Let's begin with an arginine. It sits on a loop of our target, a RelE/ParE family toxin from a type II toxin-antitoxin system of Pseudomonadota, and our antibody Fv surrounds it with heavy-chain side chains.

The target: MDSRNGSVCRYSPQAFVNQPQFHPKARAEFENSALFYDGKFPGLGLEFAAEVKTAVAFAYSHPEAGAPVAEDFRRVIVRRFPYWVVYRSQGARIYIIAVAHQRRKPNYWNDRT

The starting Fv: VH: EVQLQQSGAELVKPGASVKLSCKASGYTFDEGFVYWVKQRPGQGPEWIGEILPGIDTKKFNEKFKSKATLTVDKSSSTAYIQLSSLTSEDSAVYYCSSMTYISGSSSLKEYWGQGTTLTVSS VL: DVVMTQTPKFLLVSAGDRVTITCKASQSILEFLAWYQQKPGQSPKLLIYYASNRATGVPDRFTGSGYGTDFTFTISAVQAEDLAVYFCQQQVRAPYTFGGGTKLEIK

Computed backbone of the complex, before any changes:
């Protein structure tokens, strides 16, 4: 699949401060959700991505503040949008397990390492 | 525990400028949005704009772009709105509000200051 | 800008009555609608977000519904302490505009 300029660059994990690692399914969730909102209103996907960046930055700066949800996983809410960022922390690093719509089945991401 | 303490009422003359403050406590200032709302008597509120101190991200209502300037002082956990070239139309109550993560929770919560009454009178 | 048209402007009811307030958006806002309560002399208080989710601590008698352009806020059995002005707000795109408000008074 050839990269299409605007959409791939806008929503890639490299666009985040500190460039956190995403589980492949979390990356897909983030990108697909941003594209969904862009399809509703021009620019809404960019606003969604900005709110996810804010939630990720919060988790990075305060890894113990997210609500525990399973084993070593924690979650923080995405402002304005009905999503959580599910992550695990290990020292100064965080790993994004899911960008989960709040209406999805609870803990559907449990098998993601 | 979370508090947004706004500065006291102001009485100013047309043409002047004023700077209103909103001091936050009880949460991490850099991680909470601060936004400002204008409310004239008998009218619905108007969203002025917002700032996220930690990332220095700002959004404005274009209606207020030349009237209002939003700033923060991270060292004092205080947000400011400066209103310039004041007219009687700027007489209103100005509120600050913040959304922040609750520690140990996945929830955001919205907190409001008590409001600052600005009266512009000749 | 998204224009929010809120009706009615005023309601006078008895305790125990069911109250219905509507907001109509000039364009789709999906589920991104909030409802606020503002009691006399107080700042606004968030009651409902995402059109139907009650904020923490908000009593069950306050409900919201809607998607797209047409939204409804209901108080199932009004109590004396519900005397306030109620506002909707769209939260889909800046400027995040409010409705004109509904003043609720209790006989």
């Amino acid at each position: 699949m050839d990269s299409r300029n605007g959409s791939v660059c806008r929503y890639s994990p490299q666009a985040f401060v500190n460039q956190p690692q995403f589980h492949p399914k979390a990356r897909a969730e983030f990108e697909n959700s941003a594209l969904f909102y862009d399809g509703k209103f021009p620019g809404l996907g960019l606003e969604f991505a900005a709110e996810v960046k804010t939630a990720v930055a919060f988790a990075y700066s305060h890894p113990e503040a997210g609500a525990p949800v399973a084993e070593d996983f924690r979650r923080v809410i995405v402002r304005r949008f009905p999503y959580w960022v599910v992550y695990r922390s290990q020292g100064a690093r965080i790993y994004i397990i899911a960008v989960a719509h709040q209406r999805r089945k609870p803990n559907y991401w449990n098998d993601r390492t | 525990e979370v508090q947004l303490q706004q500065s006291g009422a102001e009485l100013v003359k047309p043409g002047a400028s004023v700077k209103l403050s909103c001091k936050a406590s009880g949460y991490t200032f850099d991680e909470g949005f601060v936004y400002w709302v204008k409310q004239r008597p008998g009218q619905g509120p108007e969203w002025i704009g917002e700032i996220l101190p930690g990332i220095d991200t700002k959004k404005f209502n274009e209606k207020f772009k030349s009237k209002a300037t939003l700033t923060v002082d991270k060292s004092s956990s205080t947000a400011y709105i400066q209103l310039s070239s004041l007219t009687s139309e700027d007489s209103a109550v100005y509120y600050c509000s913040s959304m922040t993560y609750i520690s140990g929770s996945s929830s955001l919560k919205e907190y409001w200051g008590q409001g600052t009454t600005l009266t512009v009178s000749s | 800008d998204v224009v929010m048209t809120q009706t009615p402007k005023f309601l006078l009811v008895s305790a125990g009555d069911r109250v219905t307030i509507t907001c109509k958006a000039s364009q789709s806002i999906l589920e991104f609608l909030a409802w606020y309560q503002q009691k006399p002399g107080q700042s606004p208080k968030l009651l409902i977000y995402y059109a139907s989710n009650r904020a923490t601590g908000v009593p069950d008698r306050f409900t919201g519904s809607g998607y797209g352009t047409d939204f409804t806020f209901t108080i199932s059995a009004v109590q004396a302490e519900d005397l306030a002005v109620y506002f909707c707000q769209q939260q889909v795109r800046a400027p995040y505009t409010f409705g004109g408000g509904t003043k609720l008074e209790i006989k």

Numbering runs sequentially along each chain. Every structure and binding effect here is a computed estimate, untested by experiment.

That arginine is target R79. It forms a salt bridge with heavy-chain E50 and lies against heavy-chain F33, M99 and L108. To one side, the heavy chain meets a target helix bearing T54 and F58 and a strand bearing I77. To the other, the light chain covers target Y37, F41, R80, F81 and P82. We compare each mutant with the parent sequence, meaning the best design so far.

## Light-chain E31→I

We model light-chain E31→I, and the predicted verdict is detrimental. This CDR-L1 glutamate only grazes target P82, yet the mutant has no reliable docked structure. So faint a contact doesn't explain the loss, and we keep E31.

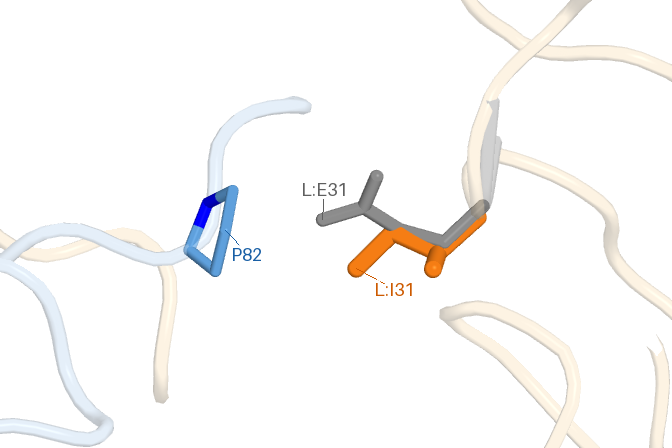
Light-chain E31→I overlaid on the parent's pose near target P82, with the old side chain gray, the new one orange and target residues blue. Each close-up shows one of several predicted models, with close polar atoms joined by dashes; the text goes by what most predictions agree on, which may be fewer bonds.

## Heavy-chain S105→T

Here's my read on heavy-chain S105→T: probably no real difference in predicted affinity. In CDR-H3, serine brushes target A65, A67 and R75, while threonine brushes F58 and A65. The extra methyl seems to find little to hold, so serine stays.

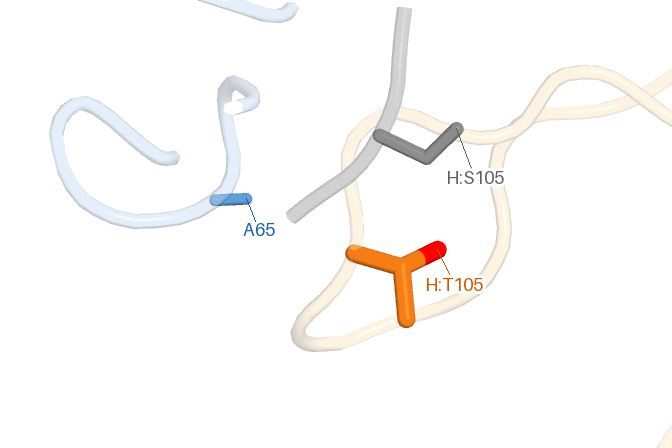
Heavy-chain S105→T near target A65, with the old binder overlaid on the new pose.

## Heavy-chain Y101→F

Applied to this binder, heavy-chain Y101→F is predicted to be detrimental to binding. This CDR-H3 tyrosine rests against target A55, F58, V76 and I77 and hydrogen bonds to the I77 backbone. Without its hydroxyl, the model cannot place the binder with confidence. The hydroxyl may help seat this particular ring, though that is an inference. We retain tyrosine.

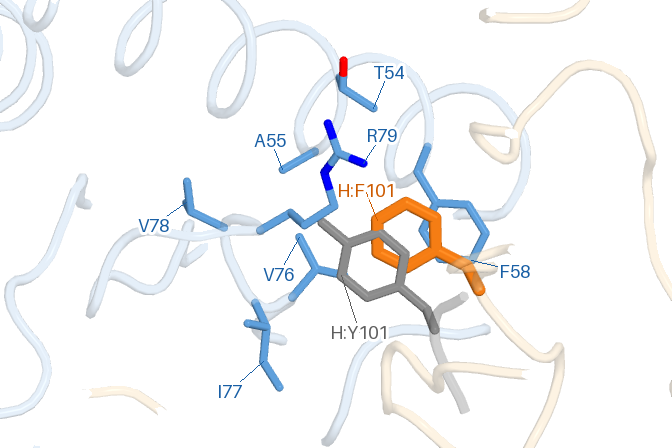
Heavy-chain Y101→F among target A55, F58, V76 and I77.

## Heavy-chain L108→F

The heavy-chain L108→F mutant, set against the parent sequence, is an equivalent binder by prediction. Both side chains reach from CDR-H3 to target I77 and R79. There appears to be room for a ring but no reward for it, so leucine remains.

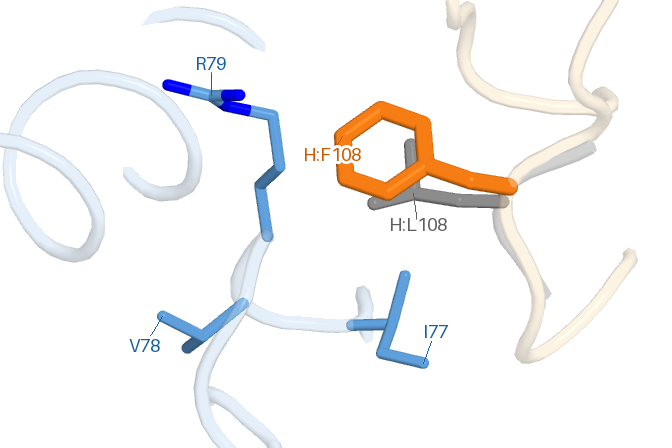
Heavy-chain L108→F beside target I77 and R79.

## Heavy-chain L52→Y

For heavy-chain L52→Y, the computed verdict is inconsequential. Leucine in CDR-H2 leans on target T54, and tyrosine does the same. The larger side chain picks up no new partner, and the parent sequence stands.

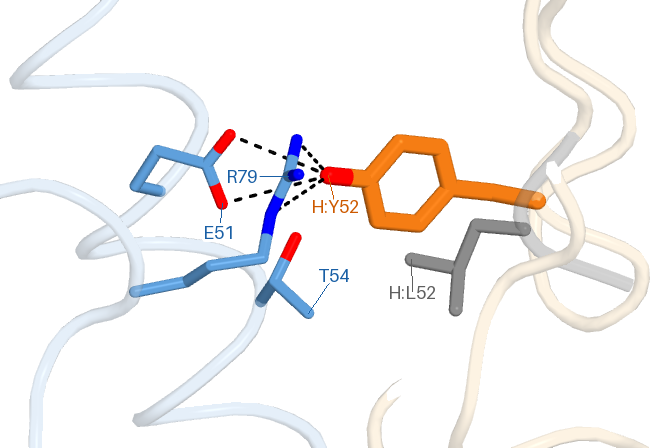
Heavy-chain L52→Y near target E51, T54 and R79.

## Heavy-chain S105→I and light-chain R93→E

My read on heavy-chain S105→I with light-chain R93→E is a probable loss in predicted affinity. The serine has only its glancing contacts, and the CDR-L3 arginine just skims target R80. Together, a bulkier side chain and a reversed charge leave the binding mode uncertain. Those light contacts don't tell us why, or which mutation matters. We take neither.

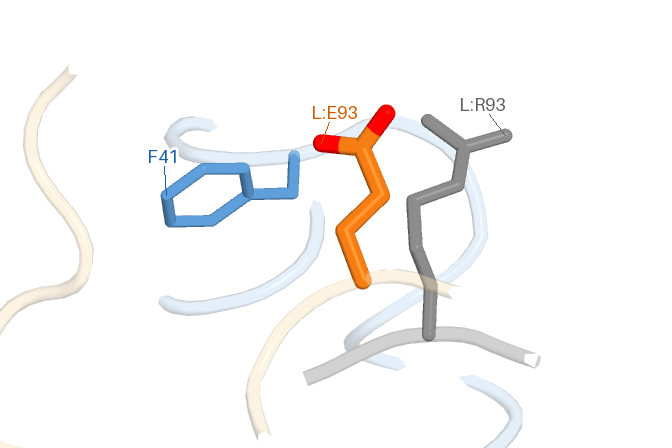
Light-chain R93→E near target F41.

## Heavy-chain E31→L

Heavy-chain E31→L is predicted to be beneficial for binding. This CDR-H1 position lies against target F58 and H62 both before and after, so the partners stay while the chemistry changes. Holding a carboxylate against a phenyl ring can cost it favorable contact with water, and I infer that an uncharged side chain suits this spot better. L31 enters the parent sequence.

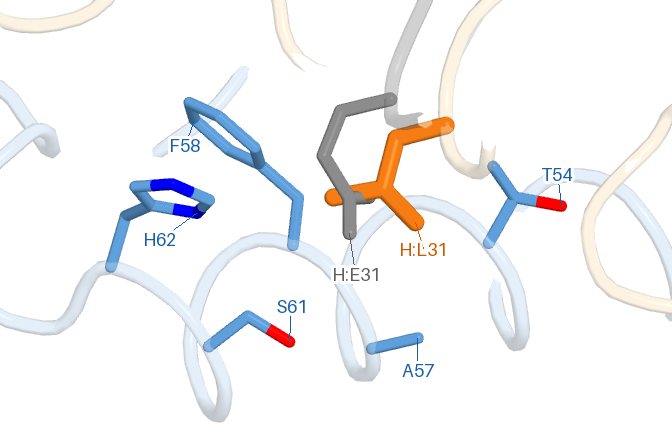
Heavy-chain E31→L beside target F58, S61 and H62.

## Light-chain L30→Y and Y96→I

Set against the parent sequence, the mutant with light-chain L30→Y and Y96→I is predicted to be a much weaker binder. L30 in CDR-L1 touches target K40, while Y96 in CDR-L3 both lies against target R80 and hydrogen bonds to it. No trustworthy pose emerges for the mutant. Isoleucine cannot supply that hydrogen bond, and a ring at position 30 might crowd its neighbors, but we can't separate the two effects. Both mutations are dropped.

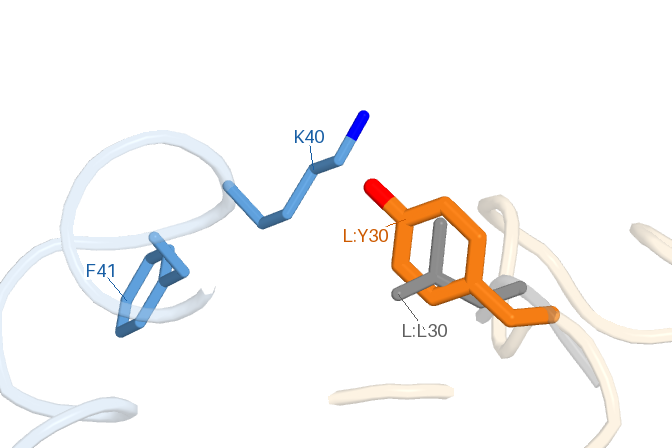
Light-chain L30→Y near target K40 and F41.

## Heavy-chain F33→W

We model heavy-chain F33→W, and the predicted verdict is beneficial. In CDR-H1, both rings contact target T54 and R79. Tryptophan offers a broader, more electron-rich face, which plausibly makes a better partner for arginine and covers more of the helix. We carry W33 forward.

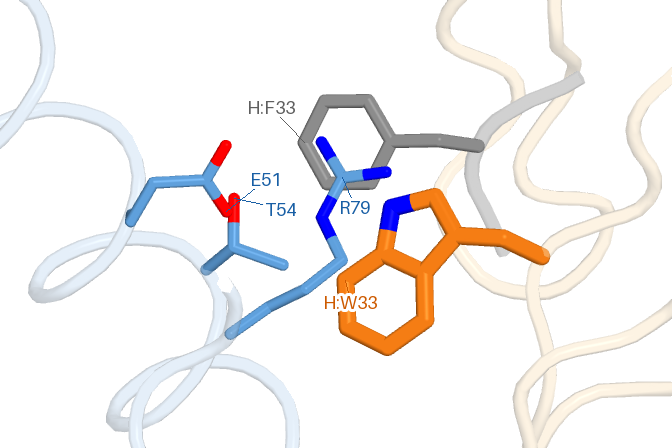
Heavy-chain F33→W beside target E51, T54 and R79.

## Heavy-chain G54→Y and K109→L

Here's my read on heavy-chain G54→Y with K109→L: probably a gain in predicted affinity. The CDR-H2 glycine has no lasting contact, whereas tyrosine settles onto target A57 and F58. Position 109, in CDR-H3, makes no consistent contact as lysine or leucine. Elsewhere, light-chain Y50 gains packing against target F81, and heavy-chain I55 lets go of target T54.

The new ring over nonpolar surface is a tempting explanation, but removing the lysine could act indirectly. The credit belongs to the pair, and both join the parent sequence.

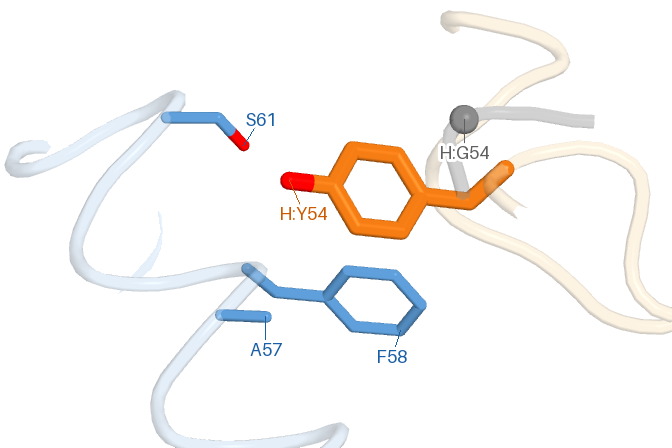
Heavy-chain G54→Y beside target A57, F58 and S61.

## Light-chain F32→I

Applied to this binder, light-chain F32→I is predicted to harm binding. The CDR-L1 phenylalanine spans target Y37, F81 and P82, while isoleucine reaches only F81. Light-chain Y50 also loses a hydrogen bond to the target R80 backbone. Across the interface, heavy-chain L52 and Y54 leave target F58, although new contacts appear at target T54, H62 and A65. This cluster of rings seems to need a broad, flat partner, so F32 stays.

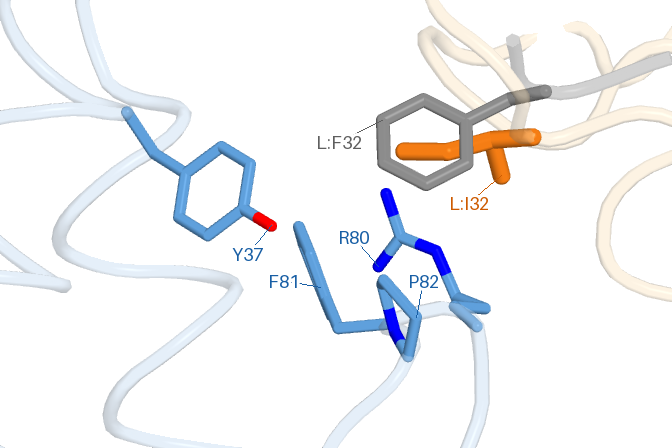
Light-chain F32→I among target Y37, R80, F81 and P82.

## Heavy-chain S106→R

The heavy-chain S106→R mutant is modeled as binding about as well as the parent sequence. Serine in CDR-H3 now only skirts target A67 and W84. Arginine lies along I77 and W84, and light-chain R93 gains a salt bridge to target E47. Added contacts don't guarantee a gain, perhaps because confining a long, charged side chain has its own cost. We keep serine.

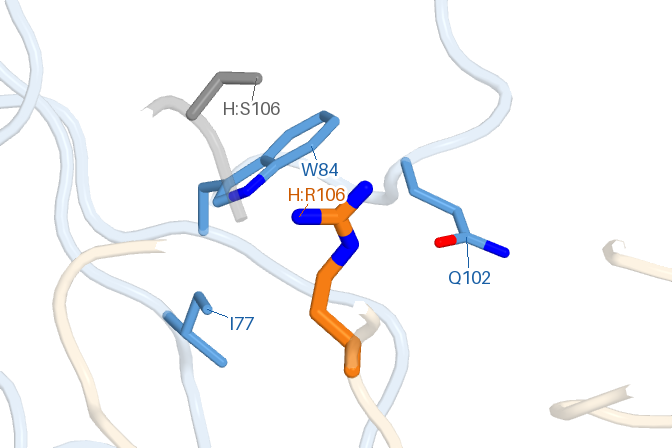
Heavy-chain S106→R near target I77, W84 and Q102, with the old binder overlaid on the new pose.

## Heavy-chain E50→D and Y101→I

For heavy-chain E50→D with Y101→I, the computed verdict is inconsequential. The shorter acid in CDR-H2 preserves the salt bridge to target R79. Isoleucine still touches target F58 and trades tyrosine's hydrogen bond to I77 for packing against it. Heavy-chain S106 gains a backbone hydrogen bond to target W84, while light-chain V92 loses one to target R80.

Recall the phenylalanine mutant at position 101: we now see that the hydroxyl is dispensable in at least one setting. A branched side chain may fit differently, or the other changes may compensate. The parent sequence is unchanged.

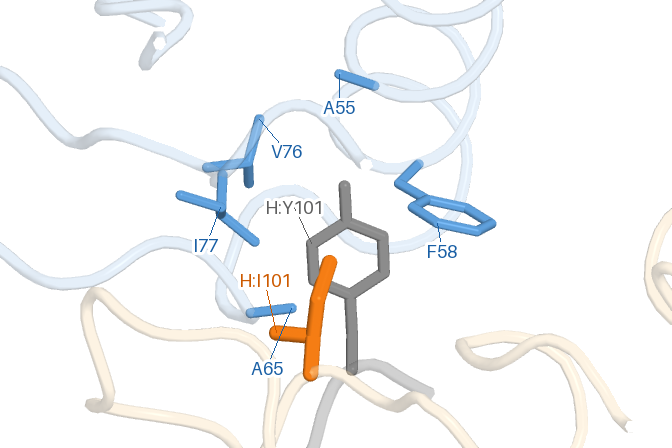
Heavy-chain Y101→I among target A55, F58, V76 and I77.

## Heavy-chain W33→E and E50→W

My read on heavy-chain W33→E with E50→W is a large loss in predicted affinity. The ring and the acid swap places. Position 33 gives up its packing on target T54, F58 and R79 and puts a negative charge near target E51. Position 50 loses the R79 salt bridge, and its tryptophan finds no stable partner.

Heavy-chain Y35 also loses its hydrogen bond to R79, and new bonds to that arginine from the heavy-chain L31 and M99 backbones apparently cannot compensate. We can't apportion the loss, but placement seems to matter as much as composition. We adopt neither mutation.

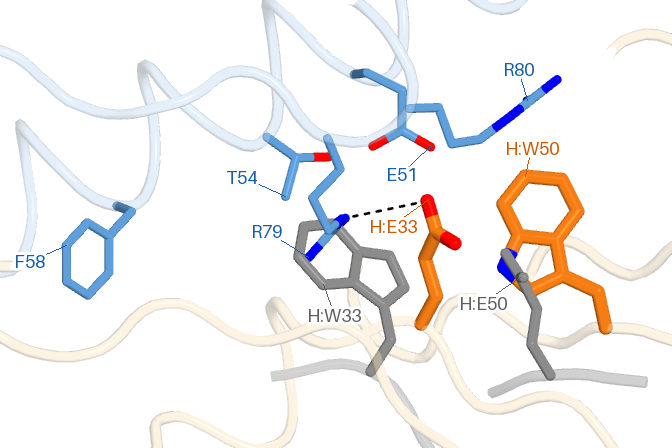
Heavy-chain W33→E and E50→W around target E51, T54, F58, R79 and R80.

## Heavy-chain L31→Q

Heavy-chain L31→Q is predicted to be neutral for binding. Leucine sits against target F58 and H62, whereas glutamine only brushes F58, and heavy-chain L52 loses its F58 contact too. Since polar glutamine does about as well, the earlier gain here may owe more to removing glutamate's charge than to leucine's packing. Leucine stays.

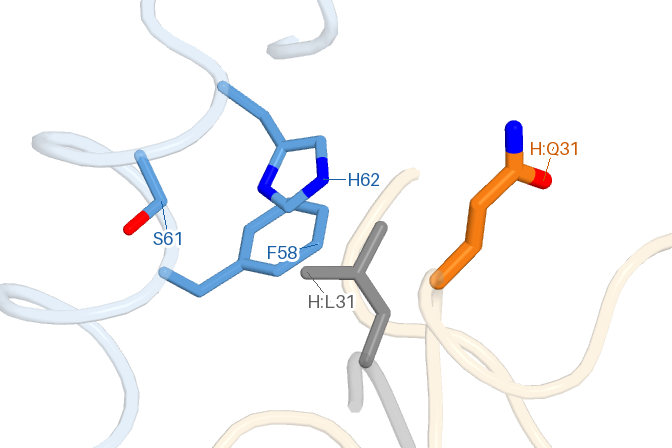
Heavy-chain L31→Q near target F58, S61 and H62.

## What the target wants

Our best design carries heavy-chain E31→L, F33→W, G54→Y and K109→L. It has a confidently modeled interface and is predicted to bind far better than the starting Fv.

The final Fv: VH: EVQLQQSGAELVKPGASVKLSCKASGYTFDLGWVYWVKQRPGQGPEWIGEILPYIDTKKFNEKFKSKATLTVDKSSSTAYIQLSSLTSEDSAVYYCSSMTYISGSSSLLEYWGQGTTLTVSS VL: DVVMTQTPKFLLVSAGDRVTITCKASQSILEFLAWYQQKPGQSPKLLIYYASNRATGVPDRFTGSGYGTDFTFTISAVQAEDLAVYFCQQQVRAPYTFGGGTKLEIK

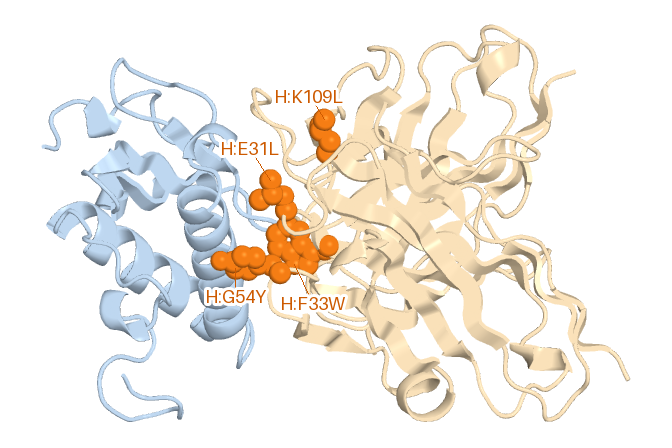
The final complex, with the target pale blue, the binder pale orange and side chains that differ from the start as orange spheres.

So, back to target R79. The predictions favor a broad aromatic ring at heavy-chain 33 and an acid at heavy-chain 50, with heavy-chain Y35 adding a hydrogen bond and M99 and L108 packing alongside. Around target F58, they favor an uncharged residue at heavy-chain 31 and tyrosine at heavy-chain 54, the latter tested only with heavy-chain L109. Heavy-chain 101 is well served by tyrosine, with isoleucine tolerated in the company of heavy-chain D50.

On the light chain, the modeled interface rests on aromatics: F32 across target Y37, F81 and P82, Y50 along the R80 and F81 backbone, and Y96 against R80. Extra bulk at heavy-chain 52, 106 or 108 brings no predicted gain.

Finally, the predictions argue against glutamate at heavy-chain 31, phenylalanine at heavy-chain 101, and isoleucine at light-chain 31 or 32. They also disfavor pairing heavy-chain I105 with light-chain E93. Above all, they warn against replacing light-chain L30 and Y96 together with tyrosine and isoleucine, and against swapping the ring and the acid that hold target R79.